An antibody Fv against an ArsR family transcriptional regulator from Nitratireductor

The binder covered a surface of this regulator made of helices, short strands and the loops between them. Part of it was hydrophobic, and part was crowded with glutamates and arginines. Nothing here was measured: every structure and outcome is a computed prediction.

Target: MNEADIFKALADPTRRQMLERLSGGERNATELREGLAMSQPAVSQHIAVLRGAGLIEEEKSGRQMRYRIRADGMAPVVDWLTRYRGFWPERVERLKTLLREMDQ

Starting Fv: VH: EVQLQQSGAELVRPGSSVKISCKGSGYYFLILAVNWVKQRPGQGLEWIGQISALFDWTNYNGKFKGKATLTADKSSSTAYMQLSSLTSEDSAVYFCASALHDRGKLTYFWGQGTSVTVSS VL: DIVLTQSPASLTVSLGQRATISCRASESVDDDDDSRLHWYQQKPGQPPKLLIYRASRLLSGIPARFSGSGSRTDFTLTINPVEADDVATYYCQQDSITDTTFGGGTKLEIK

The predicted pose of the binder on its target:
Amino acid sequence: MNEADIFKALADPTRRQMLERLSGGERNATELREGLAMSQPAVSQHIAVLRGAGLIEEEKSGRQMRYRIRADGMAPVVDWLTRYRGFWPERVERLKTLLREMDQ
Amino acid sequence: EVQLQQSGAELVRPGSSVKISCKGSGYYFLILAVNWVKQRPGQGLEWIGQISALFDWTNYNGKFKGKATLTADKSSSTAYMQLSSLTSEDSAVYFCASALHDRGKLTYFWGQGTSVTVSS
Amino acid sequence: DIVLTQSPASLTVSLGQRATISCRASESVDDDDDSRLHWYQQKPGQPPKLLIYRASRLLSGIPARFSGSGSRTDFTLTINPVEADDVATYYCQQDSITDTTFGGGTKLEIK
């Protein structure tokens, strides 16, 4: 996946919240929806965007689909944050601002 | 592969603060949430909260808001928990933990625990 | 918060017998037939060790004499047959999106 697709996927606060949930472990779509004021089709659309950006992967487990963070897909984000902090403070601060909005 | 190493035992005074660390390995540590768990002597396990270092995102058990502060240092792959305004109720072993799903296999990693003793 | 109530608080059994430990949740921990309920073993001076994932899934390297069952609010850990190495405290744990809680623990001793 290219960098632009990844950052487009991360622009939405709901998708970032879903990634936060997945950072704690494998979840199904119902678990990802829990406490969000949105329909199951809307959740499925967000999941499709995250999967299309290569940030998550899915696995069939019994009759359920389980999702987890795809570590290889997240590597560019980790590299960008850790590599550019000291040399590109404006870019890092803008990304930190975006990430802080995820926490709101 | 995630391996969690915690800082050594602490003997501290009431009213002071203590900061304990949990060092992971590999970049999975930055992506996966690190959980903190309290265990008082002879008692059960109590979840304190979790931190995702990548997003600087934290989630706390309400009982520990104001008591515990979770932080992380991405460059050293280290998570921290600071406990403030210490009392004897804070004397416990504190664990960090994280989970990794690798090719459908779930592995839980627990640190060895850090004993905090608050003596009057 | 989801409260997990374990019973009994302590349990003494003979070697070779069956041990049964219960965990009851204050509300359902299920999503579409999938239970967010896990079982841990903890020996003194050690961190907890995961035995059973999502009610009934035995982790690799855990002996087959450990098993889990249940759904929604009522869960059971069974050890059959009990061996000397099983002396420990056992905890159930749930990890909903908003809430992570542990049961109070069950201490297993051998007669």

Numbering runs sequentially along each chain, with binder residues marked VH or VL. Each variant was built on the incumbent, the best design so far, and compared with it.

Variant 1. VH F55M/D56R with VL D34Y was predicted to hurt binding severely. VH F55 had packed on target L19, VL D34 had formed a salt bridge with target R66, and VH D56 had no stable partner. The variant could not be placed reliably. Losing an aromatic ring or a charge pair could each have been responsible.

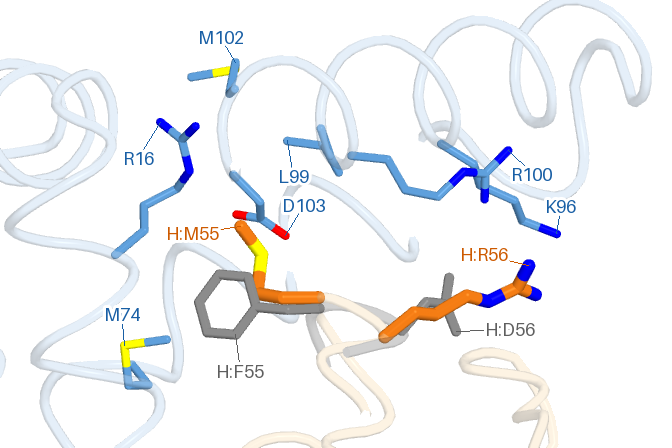
VH F55M/D56R with target residues including R16, M74 and K96, showing old side chains in gray, new ones in orange and the target in blue. Only one of the repeated predictions is pictured each time, with dashes for its possible hydrogen bonds; a bond that most other predictions lack is treated as absent in the text.

Variant 2. VH L54F with VL I97E likely disfavored complex formation. VH F54 kept the leucine's contacts with target V77, V78 and L81 and added M74. VL I97 had packed on target R21, R27 and E31, whereas the glutamate lost that packing and sat near target E34. Like-charge repulsion may have outweighed any gain from the ring.

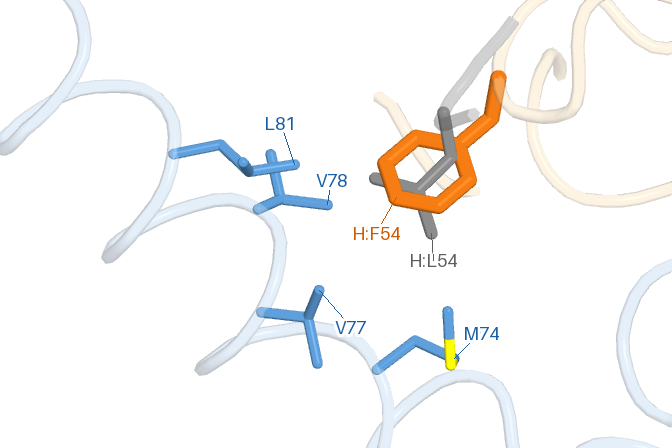
VH L54F with target M74, V77, V78 and L81.

Variant 3. Predicted binding by VH A33L/G104P with VL R54K trailed the incumbent's by far, and no dependable complex emerged. The VH A33 backbone had hydrogen-bonded to that of target S23, while VH G104 only grazed the target. VL R54 had bridged to target E31 and hydrogen-bonded to the E26 backbone. Lysine keeps the charge but not arginine's broad hydrogen-bonding group, though added bulk at VH 33 or a stiffer CDR-H3 could equally be to blame.

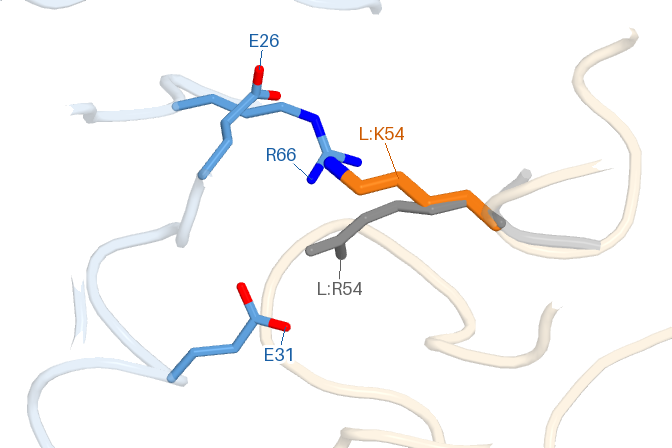
VL R54K, overlaid on the earlier pose, with target E26, E31 and R66.

Variant 4. VL D33N/R36W was computed to be strongly unfavorable for binding. VL D33 had formed a salt bridge with target R63, and VL R36 had lain against target E31. Both mutations removed a charge facing an opposite one, which may explain why the binding mode became uncertain.

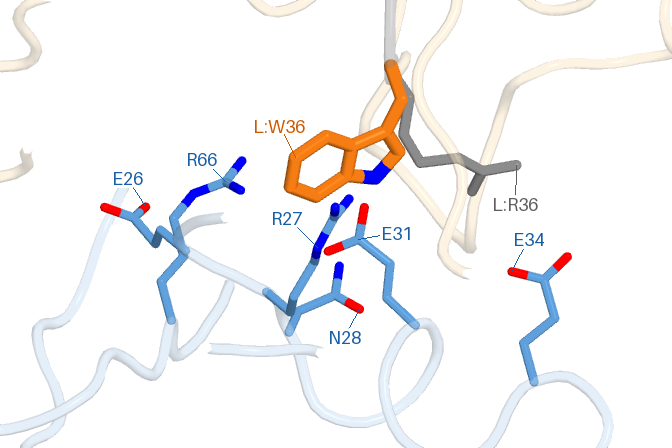
VL R36W, overlaid on the earlier pose, with target residues including E26, R27 and E31.

Variant 5. Carrying VH Y108H and VL R36Y, the binder was expected to bind far worse than the incumbent. VH Y108 had no persistent target contact, so suspicion fell on replacing the arginine beside target E31 with a neutral ring. With no trustworthy model of the complex, an indirect effect of VH Y108H remained possible.

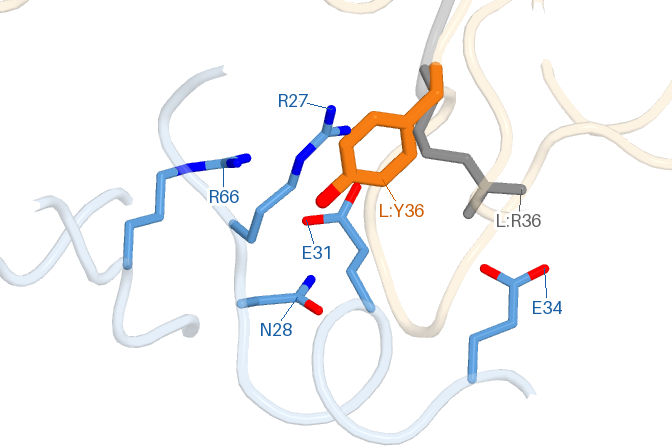
VL R36Y, overlaid on the earlier pose, with target residues including R27, E31 and E34.

Variant 6. VH S52Y with VL R36N hurt modelled binding badly and left the docking unresolved. VH S52 had just brushed target S23, where a tyrosine may not fit. Asparagine at VL 36, though polar, lacked the reach and charge that arginine had offered target E31.

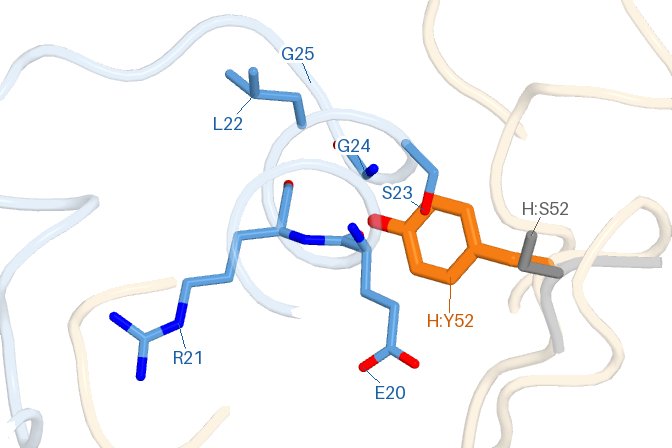
VH S52Y, overlaid on the earlier pose, with the target stretch from E20 to G25.

Variant 7. VL R36Y/I97L likely disfavored complex formation to a large degree, and no reliable pose was found. VL I97 had packed on target R21, R27 and E31, and leucine changed its branching. Every replacement of VL R36 had now accompanied a steep decline. That pointed to the arginine beside target E31, although it was never mutated alone.

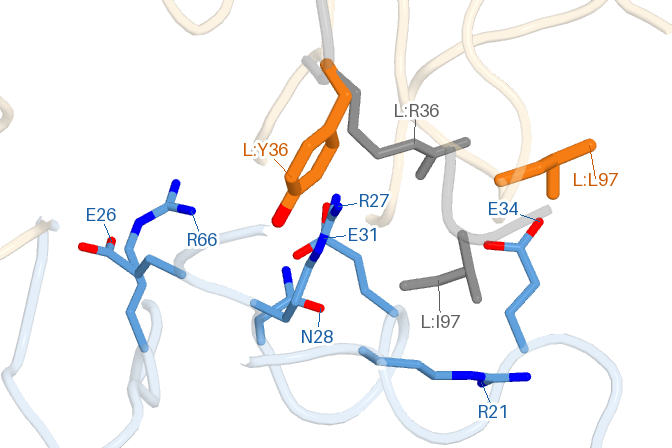
VL R36Y/I97L, overlaid on the earlier pose, with target residues including R21, R27 and E31.

Variant 8. Predicted binding by VH S52H with VL D34T/R54E fell far short of the incumbent's. The mutations put a ring near target S23, removed the VL D34 salt bridge to target R66, and reversed the charge that had paired with target E31. Any of these could explain the failure to settle on a binding mode.

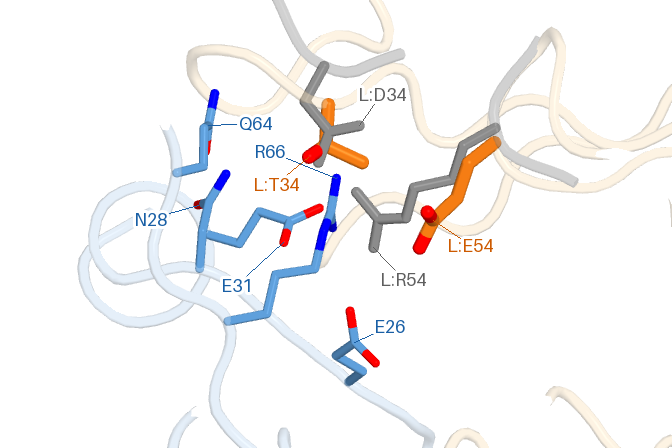
VL D34T/R54E, overlaid on the earlier pose, with target residues including E26, E31 and R66.

Variant 9. VH W57T/A99P was predicted to be favorable for binding and became the incumbent. VH T57 kept both the hydrogen bond and the packing that tryptophan had made with target E20, so a large ring seemed unnecessary. VH P99 packed on target G24, where alanine had made no lasting contact, and may also have steadied CDR-H3. Elsewhere, VL R57 gained a salt bridge to target E59, and VH H101 lost a hydrogen bond to target E26. Neither mutation could be credited alone.

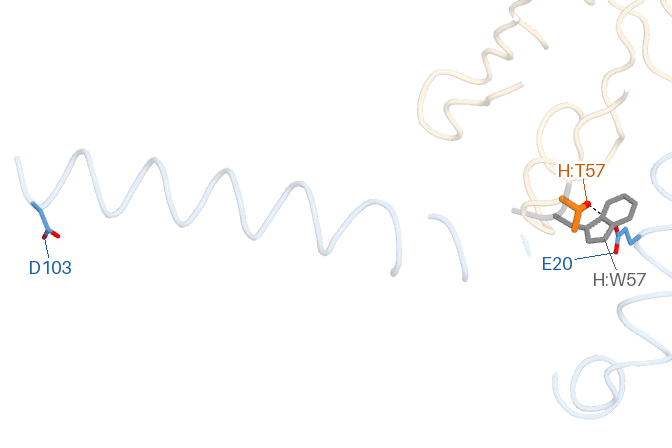
VH W57T with target E20 and D103.

Variant 10. Carrying VL R57T/I97V, the binder was expected to bind better than the incumbent, which it replaced. Threonine at VL 57 gave up the salt bridge to target E59 but also removed a positive charge near target R66. VL V97 kept the packing on target R21 and R27 and added E34. New hydrogen bonds joined VL Y53 to target E26 and the VL S96 backbone to target R27. Less repulsion, a closer fit or both may have helped.

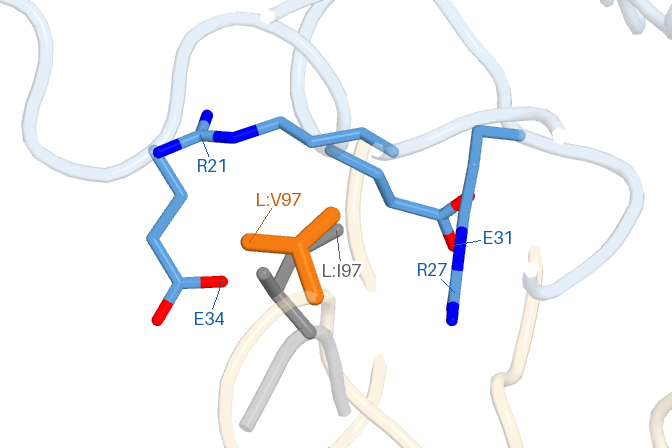
VL I97V with target R21, R27, E31 and E34.

Variant 11. VH K105S with VL D33G made no clear difference to predicted binding, and the incumbent stayed. Neither residue at VH 105 engaged the target consistently. VL D33 by now only skimmed target Q64, and glycine made a backbone hydrogen bond there. Both original side chains appeared dispensable.

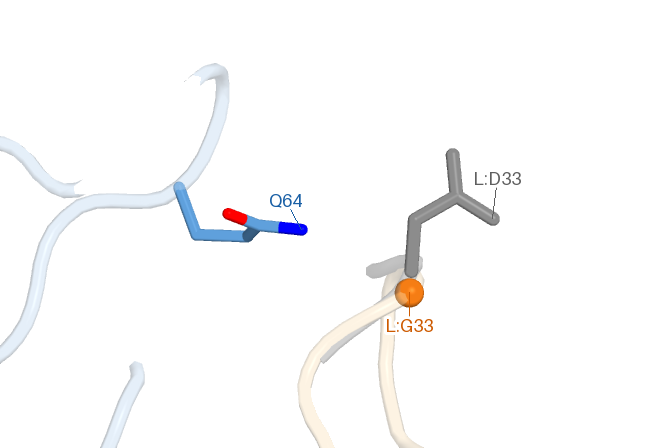
VL D33G with target Q64.

Variant 12. VH A33D/T57M with VL Y53L likely disfavored complex formation heavily, leaving no credible arrangement of the partners. Aspartate brought a charge to the close backbone contact between VH 33 and target S23. The other mutations removed the hydroxyls of VH T57 and VL Y53, which had hydrogen-bonded to target E20 and E26, respectively. Their separate costs were unknown.

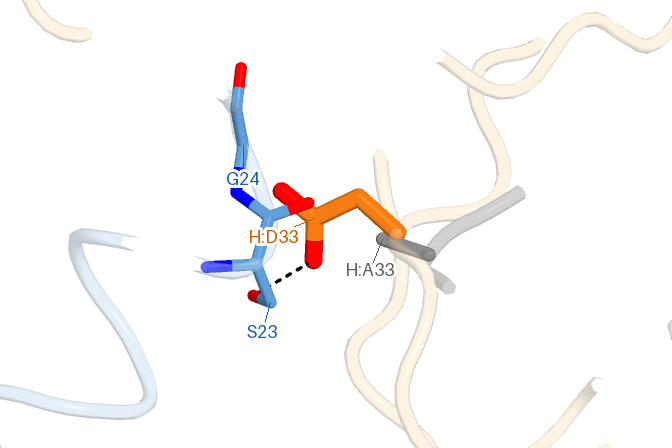
VH A33D with target S23 and G24.

Variant 13. Computed binding by VH Y27W/L54R with VL D32E lagged far behind the incumbent's, and the pose was uncertain. VH Y27 had packed on target A75 and V78 and hydrogen-bonded to the A75 backbone, while VH L54 had rested on target L81. VL D32 had hydrogen-bonded to target T30 and Q64. A bigger ring, a charge on the hydrophobic patch or a longer acid could each have disturbed the fit.

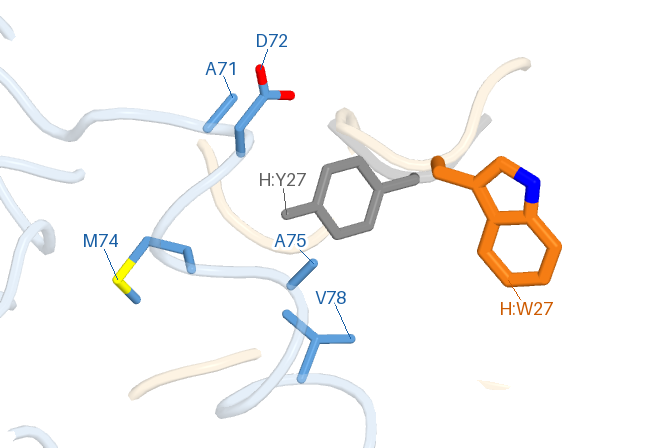
VH Y27W, overlaid on the earlier pose, with target residues including D72, A75 and V78.

Variant 14. VL Y53I/V97L was predicted to be unfavorable for binding. Isoleucine at VL 53 could not make the tyrosine's hydrogen bond and scarcely reached target E26, and VH H101 also lost its packing there. VL L97 touched the same target residues as valine: R21, R27 and E34. The loosened hold on target E26 seemed the likelier cause.

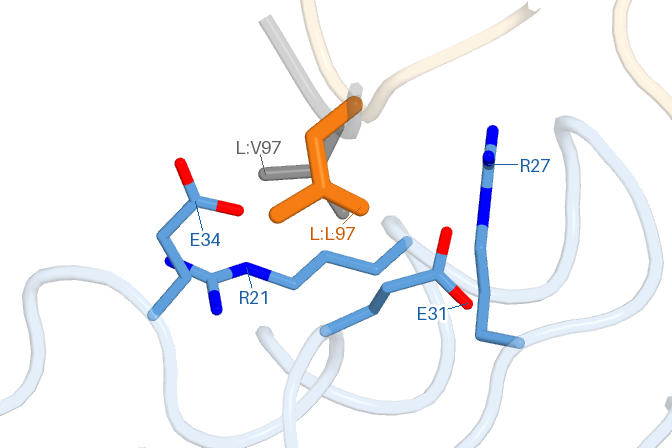
VL V97L with target R21, R27, E31 and E34.

Variant 15. Carrying VH K105S and VL D31Y/D33G, the binder was expected to bind better than the incumbent and took its place. VL Y31 kept the backbone hydrogen bond to target N28 and the packing on T30 and E31, without aspartate's like charge beside E31. VH S105 and VL G33 made no stable contacts. VL R36 gained a hydrogen bond to the target E26 backbone as VL R54 lost one. Since the other two mutations had been neutral together in variant 11, the gain pointed to VL D31Y, plausibly through relief of repulsion.

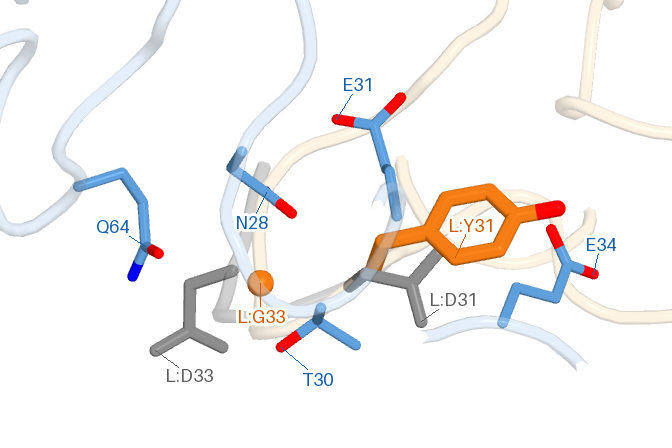
VL D31Y/D33G with target N28, T30, E31, E34 and Q64.

Variant 16. VH A33G/D56Y hurt predicted binding. VH A33 had packed on target S23 and hydrogen-bonded to its backbone, whereas glycine lost both contacts and merely grazed target G24. VH Y56 gained packing on target R85, and neighboring CDR-H1 contacts shifted. The added ring apparently did not offset a more flexible, less anchored VH 33.

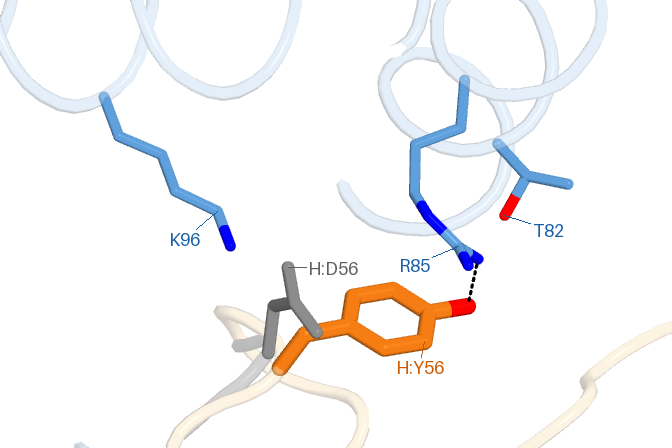
VH D56Y, with the old binder overlaid on the new pose, beside target T82, R85 and K96.

The best design was variant 15, which had accumulated VH W57T/A99P/K105S and VL D31Y/D33G/R57T/I97V. It was predicted to bind far better than the starting Fv, with a confidently modelled interface.

Final Fv: VH: EVQLQQSGAELVRPGSSVKISCKGSGYYFLILAVNWVKQRPGQGLEWIGQISALFDTTNYNGKFKGKATLTADKSSSTAYMQLSSLTSEDSAVYFCASPLHDRGSLTYFWGQGTSVTVSS VL: DIVLTQSPASLTVSLGQRATISCRASESVDYDGDSRLHWYQQKPGQPPKLLIYRASTLLSGIPARFSGSGSRTDFTLTINPVEADDVATYYCQQDSVTDTTFGGGTKLEIK

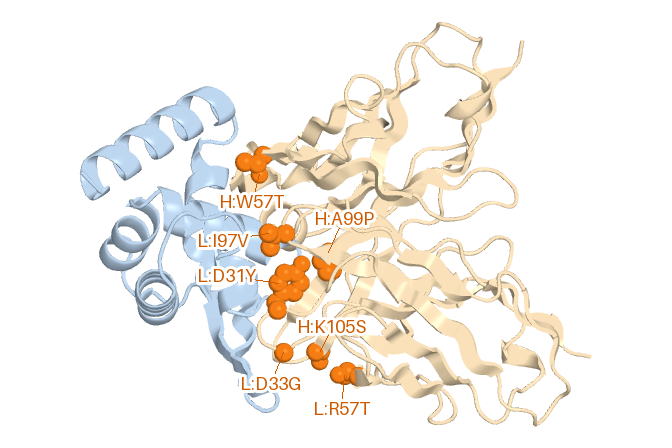
The final complex, with the target in pale blue, the binder in pale orange and side chains differing from the start as orange spheres.

On the helical part of this target, the predictions favored hydrophobic and aromatic side chains: VH Y27, Y28 and I31 over the patch formed by target I69, A71, M74 and V78, and VH F55 on L19. Around target E20, S23 and G24 they favored compact residues, namely VH A33, S52, T57 and P99.

On the charged part, they favored arginines at VL 36 and 54 pairing with target E26 and E31, with VL Y53 and VH H101 also holding E26. VL D32 and D34 served target Q64 and R66, while uncharged VL Y31 covered T30 and E31, and VL V97 lay on R21, R27 and E34.

The predictions argued against acids at VL 31 or 97, replacing either arginine, losing the VL Y53 hydroxyl, rings at VH 52, and any of the tested departures from alanine at VH 33. Because mutations came in groups, most of these preferences remain inferences.